The target is precorrin-2 dehydrogenase from Bacillota, or possibly one domain of it: MSALYPVLVKLEGELCLVIGGGRVAERKVKSLLEAGARVRVISPRLTADLQALADAGVIEYRRGRYRPGDVEGAFLVISATNDPAANRMVAADCRERRLLLNAVDDPENCTFFVPACVRRGDLTIAVSTGGQSPLLARRLREKLEREYGPLYGDYLALIGRIRHNIIRSVSDPVRKEQLLEALCAPEILDALENGDYDRVKELVGSVDYGGGS

The starting design is a 72-residue minibinder: MSEERLEELRRRLEEAEAEAERTVDFEAFLEAAIDFVDELSKDGENLDAAIREMYEKEALLKRFKEKRARRR

Predicted complex (target, then binder):
Amino acid sequence: MSALYPVLVKLEGELCLVIGGGRVAERKVKSLLEAGARVRVISPRLTADLQALADAGVIEYRRGRYRPGDVEGAFLVISATNDPAANRMVAADCRERRLLLNAVDDPENCTFFVPACVRRGDLTIAVSTGGQSPLLARRLREKLEREYGPLYGDYLALIGRIRHNIIRSVSDPVRKEQLLEALCAPEILDALENGDYDRVKELVGSVDYGGGS
Amino acid sequence: MSEERLEELRRRLEEAEAEAERTVDFEAFLEAAIDFVDELSKDGENLDAAIREMYEKEALLKRFKEKRARRR
Repeated sequence: MSALYPVLVKLEGELCLVIGGGRVAERKVKSLLEAGARVRVISPRLTADLQALADAGVIEYRRGRYRPGDVEGAFLVISATNDPAANRMVAADCRERRLLLNAVDDPENCTFFVPACVRRGDLTIAVSTGGQSPLLARRLREKLEREYGPLYGDYLALIGRIRHNIIRSVSDPVRKEQLLEALCAPEILDALENGDYDRVKELVGSVDYGGGS
Repeated sequence: MSEERLEELRRRLEEAEAEAERTVDFEAFLEAAIDFVDELSKDGENLDAAIREMYEKEALLKRFKEKRARRR
């Protein structure tokens, strides 16, 4: 199993090239668009949905087969074609230019992978088995979806707003740090679940000394 | 200013909490709790209270989830 380095990549405004116009390419295109990427598709044919996106100007489309140099300007490339000659050219071009490549069903040529994800607002949980067990990765993703429902996206957004309000509204550096620490103190939740309200007051009260200590 | 708005949001939260207790349908409760805590947190004097309320509503939400799971 190859060692993989997990990253989150900003694609807003970045050119992402998709080679192929079938159902696999369609799923990849839609995912890239959700991340805010500029998407260009190169394929002799498109699915109806991809054609609609091209007609609406949502994606850039060049009808035809891959040609050497088509990767110019791309941040990453997804090859979703079964044309062996195109696959060889894409892999060679990406290697030469040090571009990130995902070649569908050709992991030997891939330099990045897209794991199964749970998304809840800004919370992202990614599950990868390095390709060893897609079933286990799916089952873990589904378990995480049930455990971390829509609440966690809304909760994370609330935490972020409270954090910003602390930073903007509290001038005393001691109180500011106390409140930020209380915001990240999950033992308060544990105390509430156990009915230990004296402990809750201690933990929250430990952060009010900034005004009084 | 925000005192009248806080009181309105508190009333909505209390109503949504009572409804969630009866039905274990907690989506309205979650929305009302977020709105109330968010508004409470805008006043620097209330930040410790906002943090406490946030945790209290999360704990209550967890109990609603457990209650719904038992009914299924």

The site is mostly helical. Binder helices 2 and 3 cover a hydrophobic patch that includes target L158, L179, L183 and L192, with polar R161, N165 and R175 nearby. Below, every three-digit position belongs to the target and every two-digit position to the binder. All structures and outcomes are computed predictions, and none has been measured.

## Round 1: R52V

R52, on binder helix 3, only grazes target V204. Replacing it with valine is expected to hurt badly compared with the starting design. The variant cannot be placed reliably on the target. So slight a contact doesn't explain the loss, though valine's low helix propensity may contribute.

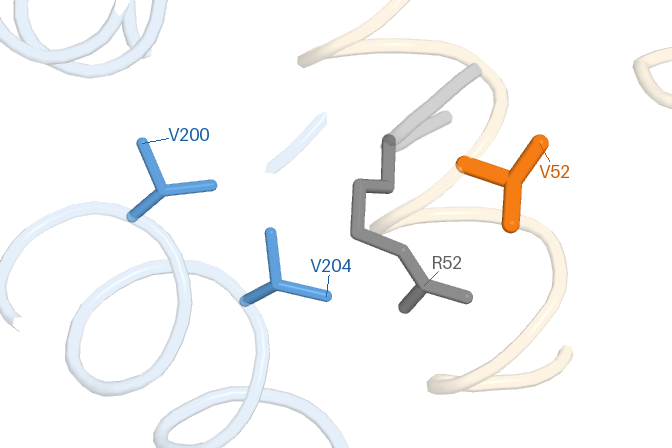
R52V laid onto the starting pose near V200 and V204, with the old side chain gray, the new one orange and target residues blue. The close-ups each come from a single predicted structure, whose polar contacts are dashed; the text goes by what most predictions agree on, which may be fewer bonds.

## Round 2: Y55W

Y55, on helix 3, hydrogen bonds to the backbone of target A182, L183 and A185 and rests against I188 and L189. Tryptophan is expected to hurt, and its binding geometry is uncertain. It remains aromatic but is bulkier and lacks the hydroxyl, so it probably cannot reproduce those bonds.

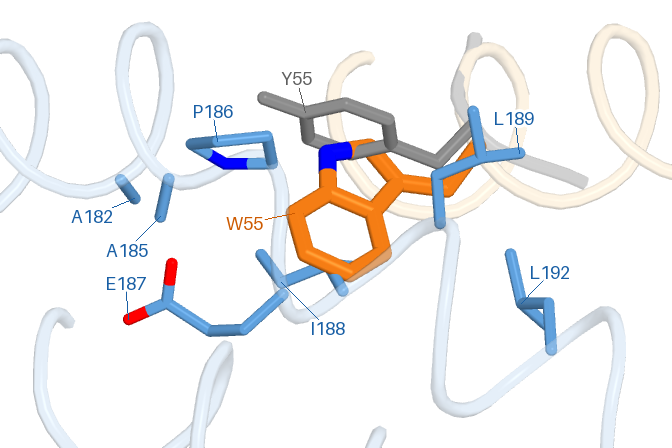
Y55W overlaid on the starting pose beside target A182, A185 and I188.

## Round 3: I51L

I51, on helix 3, nestles against target L179, A182 and L183. Leucine is expected to hurt a great deal, and no dependable complex emerges. Since the two side chains are similarly hydrophobic isomers, this patch seems sensitive to shape.

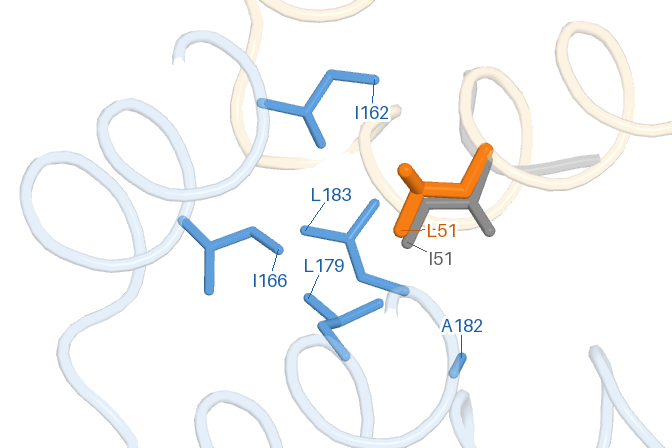
I51L overlaid on the starting pose among target L179, A182 and L183.

## Round 4: S41N

S41, on helix 2, hydrogen bonds to target N165 through both backbone and side chain. The substitution is expected to hurt severely. There are no trustworthy new contacts to inspect, but asparagine may be too large for such a close approach.

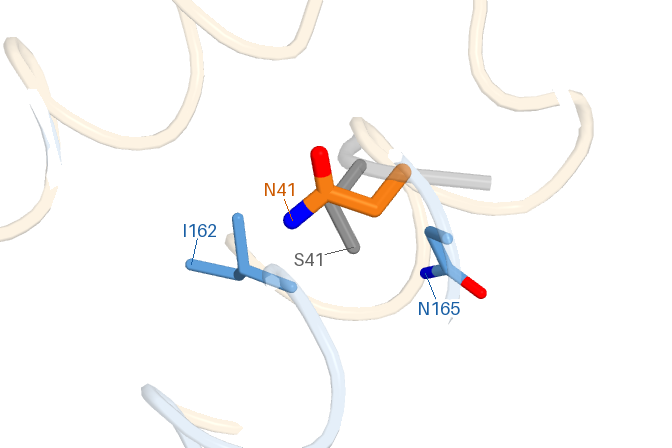
S41N overlaid on the starting pose near target I162 and N165.

## Round 5: Y55L

Leucine replaces the tyrosine that bonds to the target backbone at A182, L183 and A185. This is expected to hurt greatly, and the binder's placement becomes unclear. Leucine has neither ring nor hydroxyl, which suggests that hydrophobicity alone is not enough here.

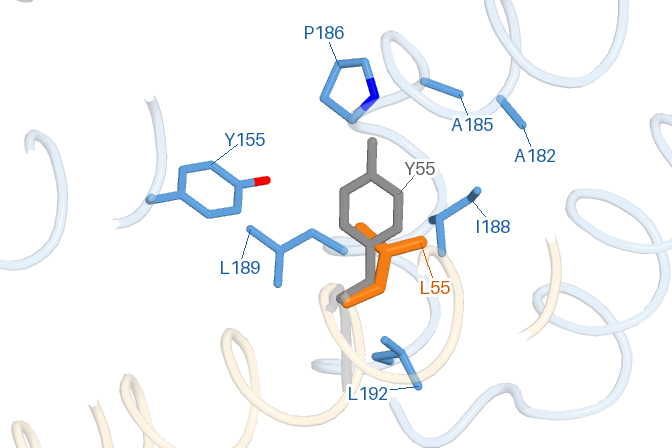
Y55L overlaid on the starting pose near target A182, I188 and L189.

## Round 6: R52M+K62N

On helix 3, R52 brushes target V204, while K62 lies against E193 and forms a salt bridge with it. The pair is expected to hurt badly, leaving no well-defined complex. Removing two positive charges could matter, as could asparagine's weak helix preference, but neither substitution is isolated.

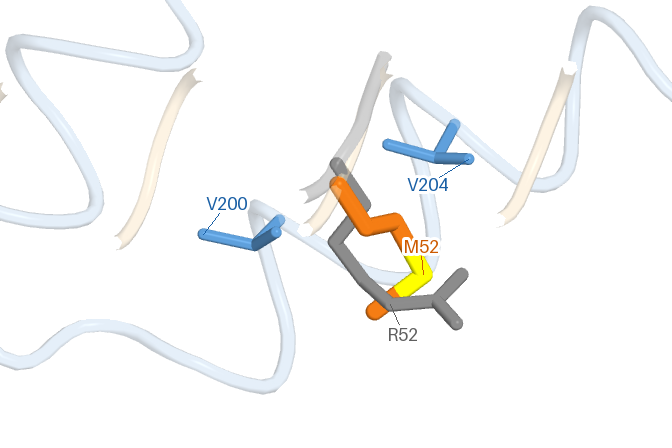
R52M overlaid on the starting pose beside target V200 and V204.

## Round 7: Y55E

Glutamate takes the place of the tyrosine seated against target I188 and L189. It is expected to hurt severely, and the modelled arrangement is unreliable. A negative charge is probably a poor match for hydrophobic side chains and backbone carbonyls. Of the three replacements for Y55, the aromatic one costs least.

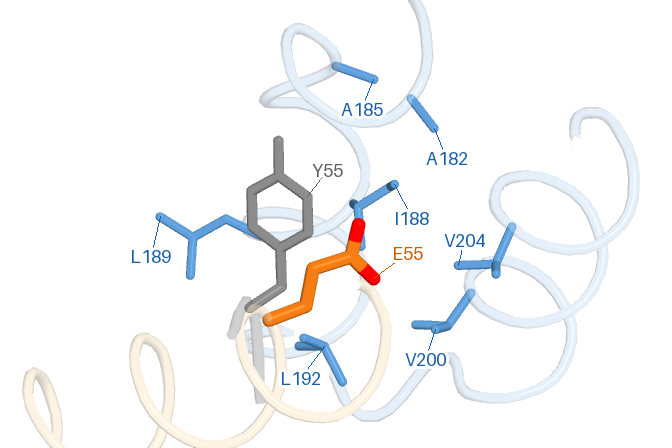
Y55E overlaid on the starting pose near target A185, I188 and L189.

## Round 8: L30R+M54L

L30 on helix 2 touches target L151, and M54 on helix 3 touches Y155 and L183. Together the substitutions are expected to hurt, with no clear binding mode. Arginine adds charge at a hydrophobic contact and leucine lacks methionine's reach, so either could be responsible.

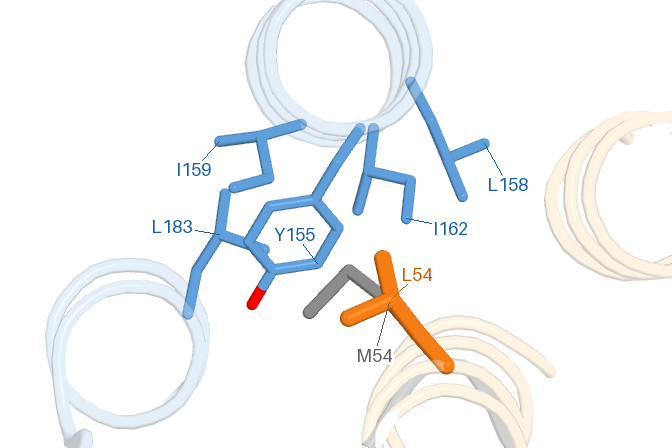
M54L overlaid on the starting pose among target Y155, L158 and L183.

## Round 9: D38Y+E58R

D38 on helix 2 contacts target L158 and forms a salt bridge with R161. E58 on helix 3 hydrogen bonds to Y155 and touches L189. The combination is expected to hurt greatly, and its contacts cannot be assigned. Tyrosine cannot keep the salt bridge, though the charge reversal at 58 may matter as much.

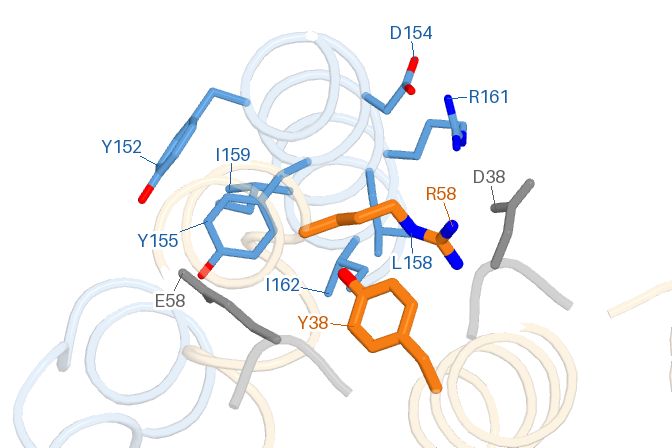
D38Y+E58R overlaid on the starting pose near target Y155, L158 and R161.

## Round 10: D38E+E56P

D38 pairs with target R161, and E56 on helix 3 leans on L192. This variant is expected to hurt badly and has no credible docked arrangement. Glutamate preserves the charge at 38, whereas proline within a helix disrupts backbone hydrogen bonding, making E56P the likelier cause.

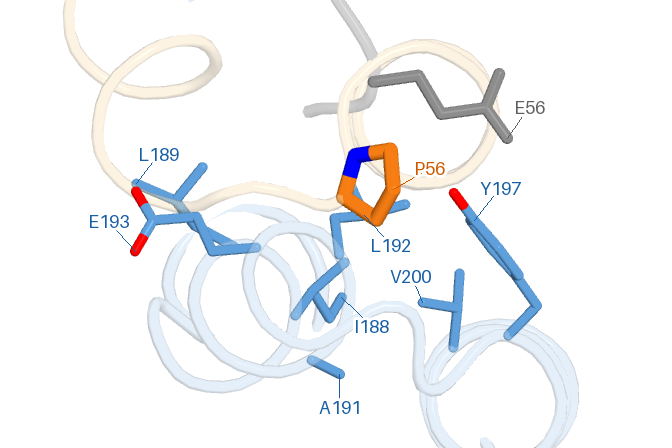
E56P overlaid on the starting pose near target L192, E193 and Y197.

## Round 11: L30R+M54I

The residues replaced are again L30, against target L151, and M54, against Y155 and L183. The pair is expected to hurt, and the binder's position is uncertain. L30R is shared with round 8 and could explain both results, but so could a poor fit for branched side chains at 54.

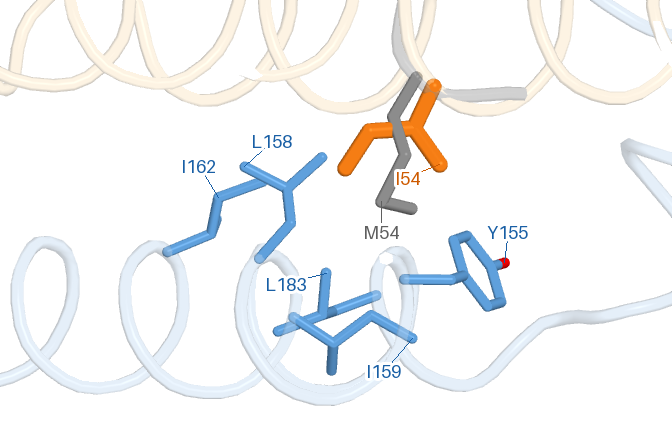
M54I overlaid on the starting pose among target Y155, I159 and L183.

## Round 12: S41L

Leucine replaces the serine that hydrogen bonds to target N165. It is expected to hurt a great deal, with no convincing complex, so the starting design remains the running best. Larger polar and nonpolar residues both fare poorly here, pointing to a need for serine's size, its hydroxyl or both.

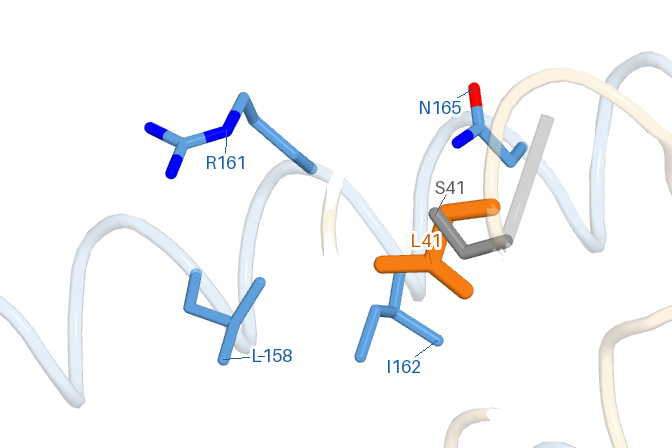
S41L overlaid on the starting pose near target R161, I162 and N165.

## Round 13: K62A+K65R

On helix 3, K62 forms a salt bridge with target E193, and K65 only just reaches E147. The pair is expected to help and becomes the running best.

The binder shifts on the target. A62 now sits against Y197, while R65 contacts and hydrogen bonds to Y152. Elsewhere, Y55 gains contact with V204, E58 with L192, and R63 with Y197. The new seating apparently outweighs the lost salt bridge, although neither substitution can be credited alone.

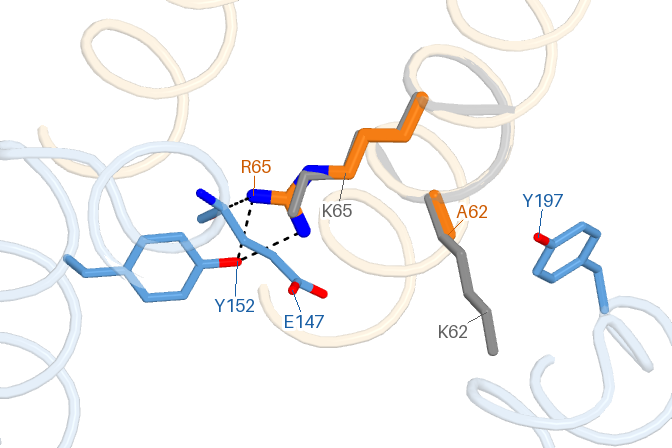
K62A+K65R near target E147, Y152 and Y197, with the old binder laid onto the new pose.

## Round 14: E58S+R63W

In the running best, E58 hydrogen bonds to target Y155 and touches L192, while R63 lies against Y197. These substitutions are expected to hurt severely, and no reliable placement results. Serine may leave a gap, or tryptophan may crowd Y197.

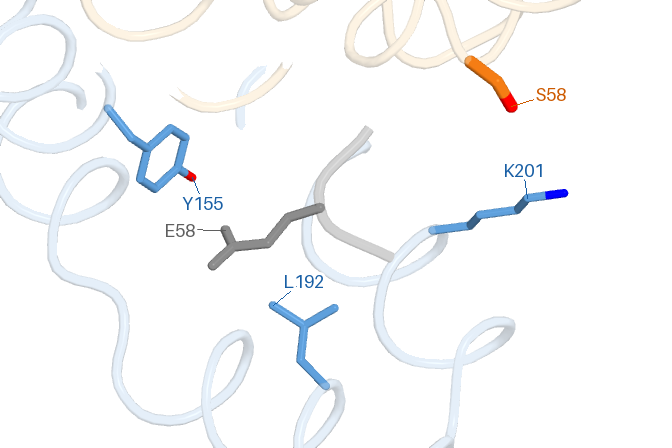
E58S overlaid on the earlier pose near target Y155, L192 and K201.

## Round 15: G44P

G44, at the start of helix 3, now makes only glancing contact with target S169 and R175. Proline is expected to help and is carried forward with K62A+K65R.

P44 rests against S169, and two further contacts appear: I51 with Y209, and A62 with L151. Proline is often well tolerated in a helix's first turn, unlike a mid-helix position such as 56. Replacing flexible glycine may also hold the backbone nearer its bound shape.

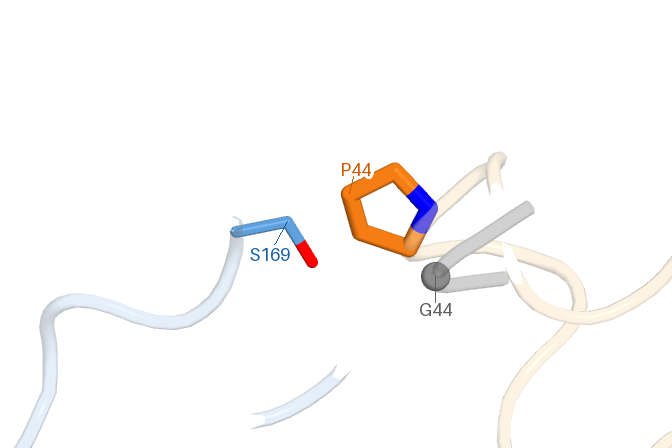
G44P beside target S169.

## Round 16: D48E+R63H

D48 on helix 3 forms a salt bridge with target R175 and touches Y209, and R63 contacts Y197. The pair is expected to make little difference and is not kept. E48 retains both interactions and adds a hydrogen bond to the G211 backbone, while H63 nearly loses Y197. A gain and a loss may cancel, or both may be unimportant.

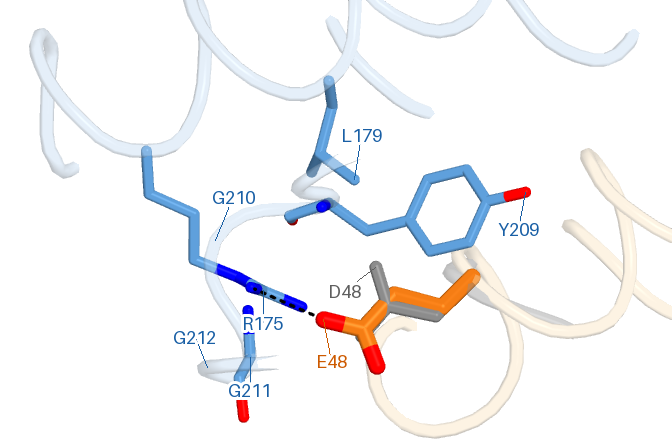
D48E near target R175, Y209 and G211.

## Round 17: E58L

E58 now lies among target L151, D154, Y155 and L192. It hydrogen bonds to the Y155 backbone, with its negative charge close to that of D154. Leucine is expected to help, and it joins the running best.

L58 keeps those neighbours and adds L158. Removing the repulsion and placing a nonpolar side chain in mostly hydrophobic surroundings probably more than repays the lost hydrogen bond.

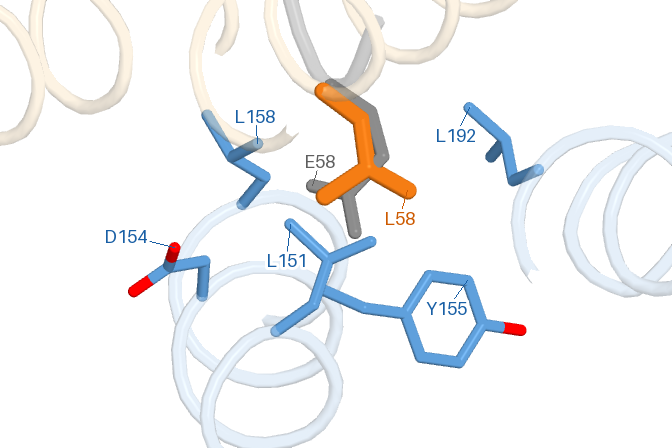
E58L among target L151, D154, Y155, L158 and L192.

## Round 18: D38E

D38 forms a salt bridge with target R161 and hydrogen bonds to N165 through backbone and side chain. Glutamate is expected to be about neutral, so D38 stays. E38 keeps the salt bridge and backbone bond but loses the side-chain bond, which seems dispensable. This supports blaming E56P in round 10, although the background has since changed.

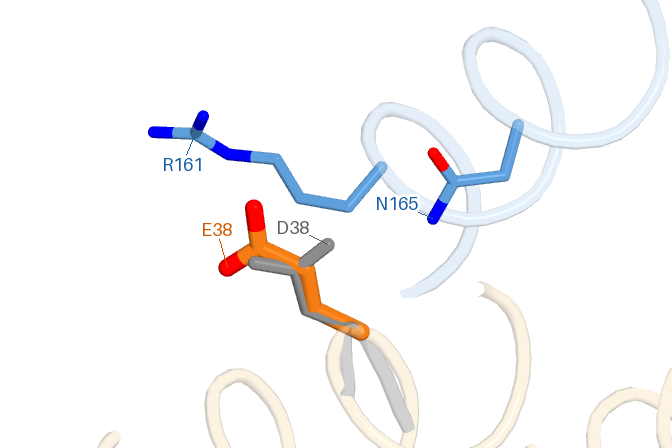
D38E beside target R161 and N165.

## The overall best design

The best variant carries G44P+E58L+K62A+K65R, which together are expected to help greatly relative to the start: MSEERLEELRRRLEEAEAEAERTVDFEAFLEAAIDFVDELSKDPENLDAAIREMYEKLALLARFREKRARRR

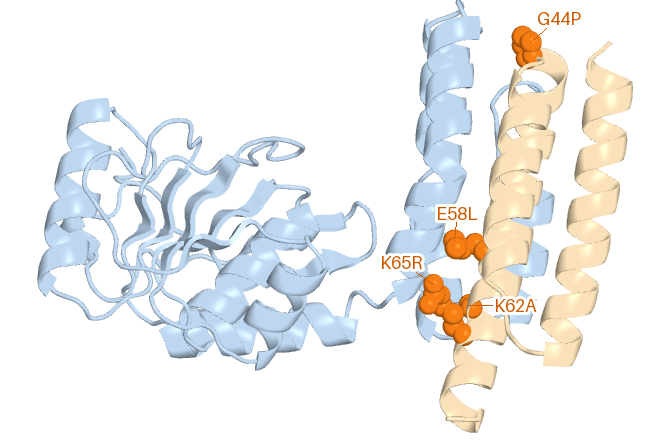
The final complex, with the target pale blue, the binder pale orange and side chains that differ from the start as orange spheres.

In this confidently modelled interface, helix 3 supplies much of the hydrophobic core. L47 and I51 meet target L179, M54 meets L158, I159 and I162, and L58 reaches L151, L158 and L192. On helix 2, L30, I34 and V37 extend the patch along L158 and I162. The predictions favor isoleucine over leucine at 51, leucine over an acid at 58, and tyrosine at 55, where it combines ring packing with hydrogen bonds to the target backbone.

Around that core, they favor a small serine at 41 for N165, and accept either acid at 38 and 48, facing R161 and R175. Proline suits the start of helix 3. A62 and R65 are favored as a pair, with A62 against L151 and Y197, and R65 finally touching P150 and forming a salt bridge with D154.

The predictions argue against enlarging S41, replacing Y55, or putting valine at 52 despite that position's sparse contacts. With less certainty, since the evidence comes from paired substitutions, they also disfavor proline in the middle of helix 3, arginine at 30, branched residues at 54 and losing the acid at 38.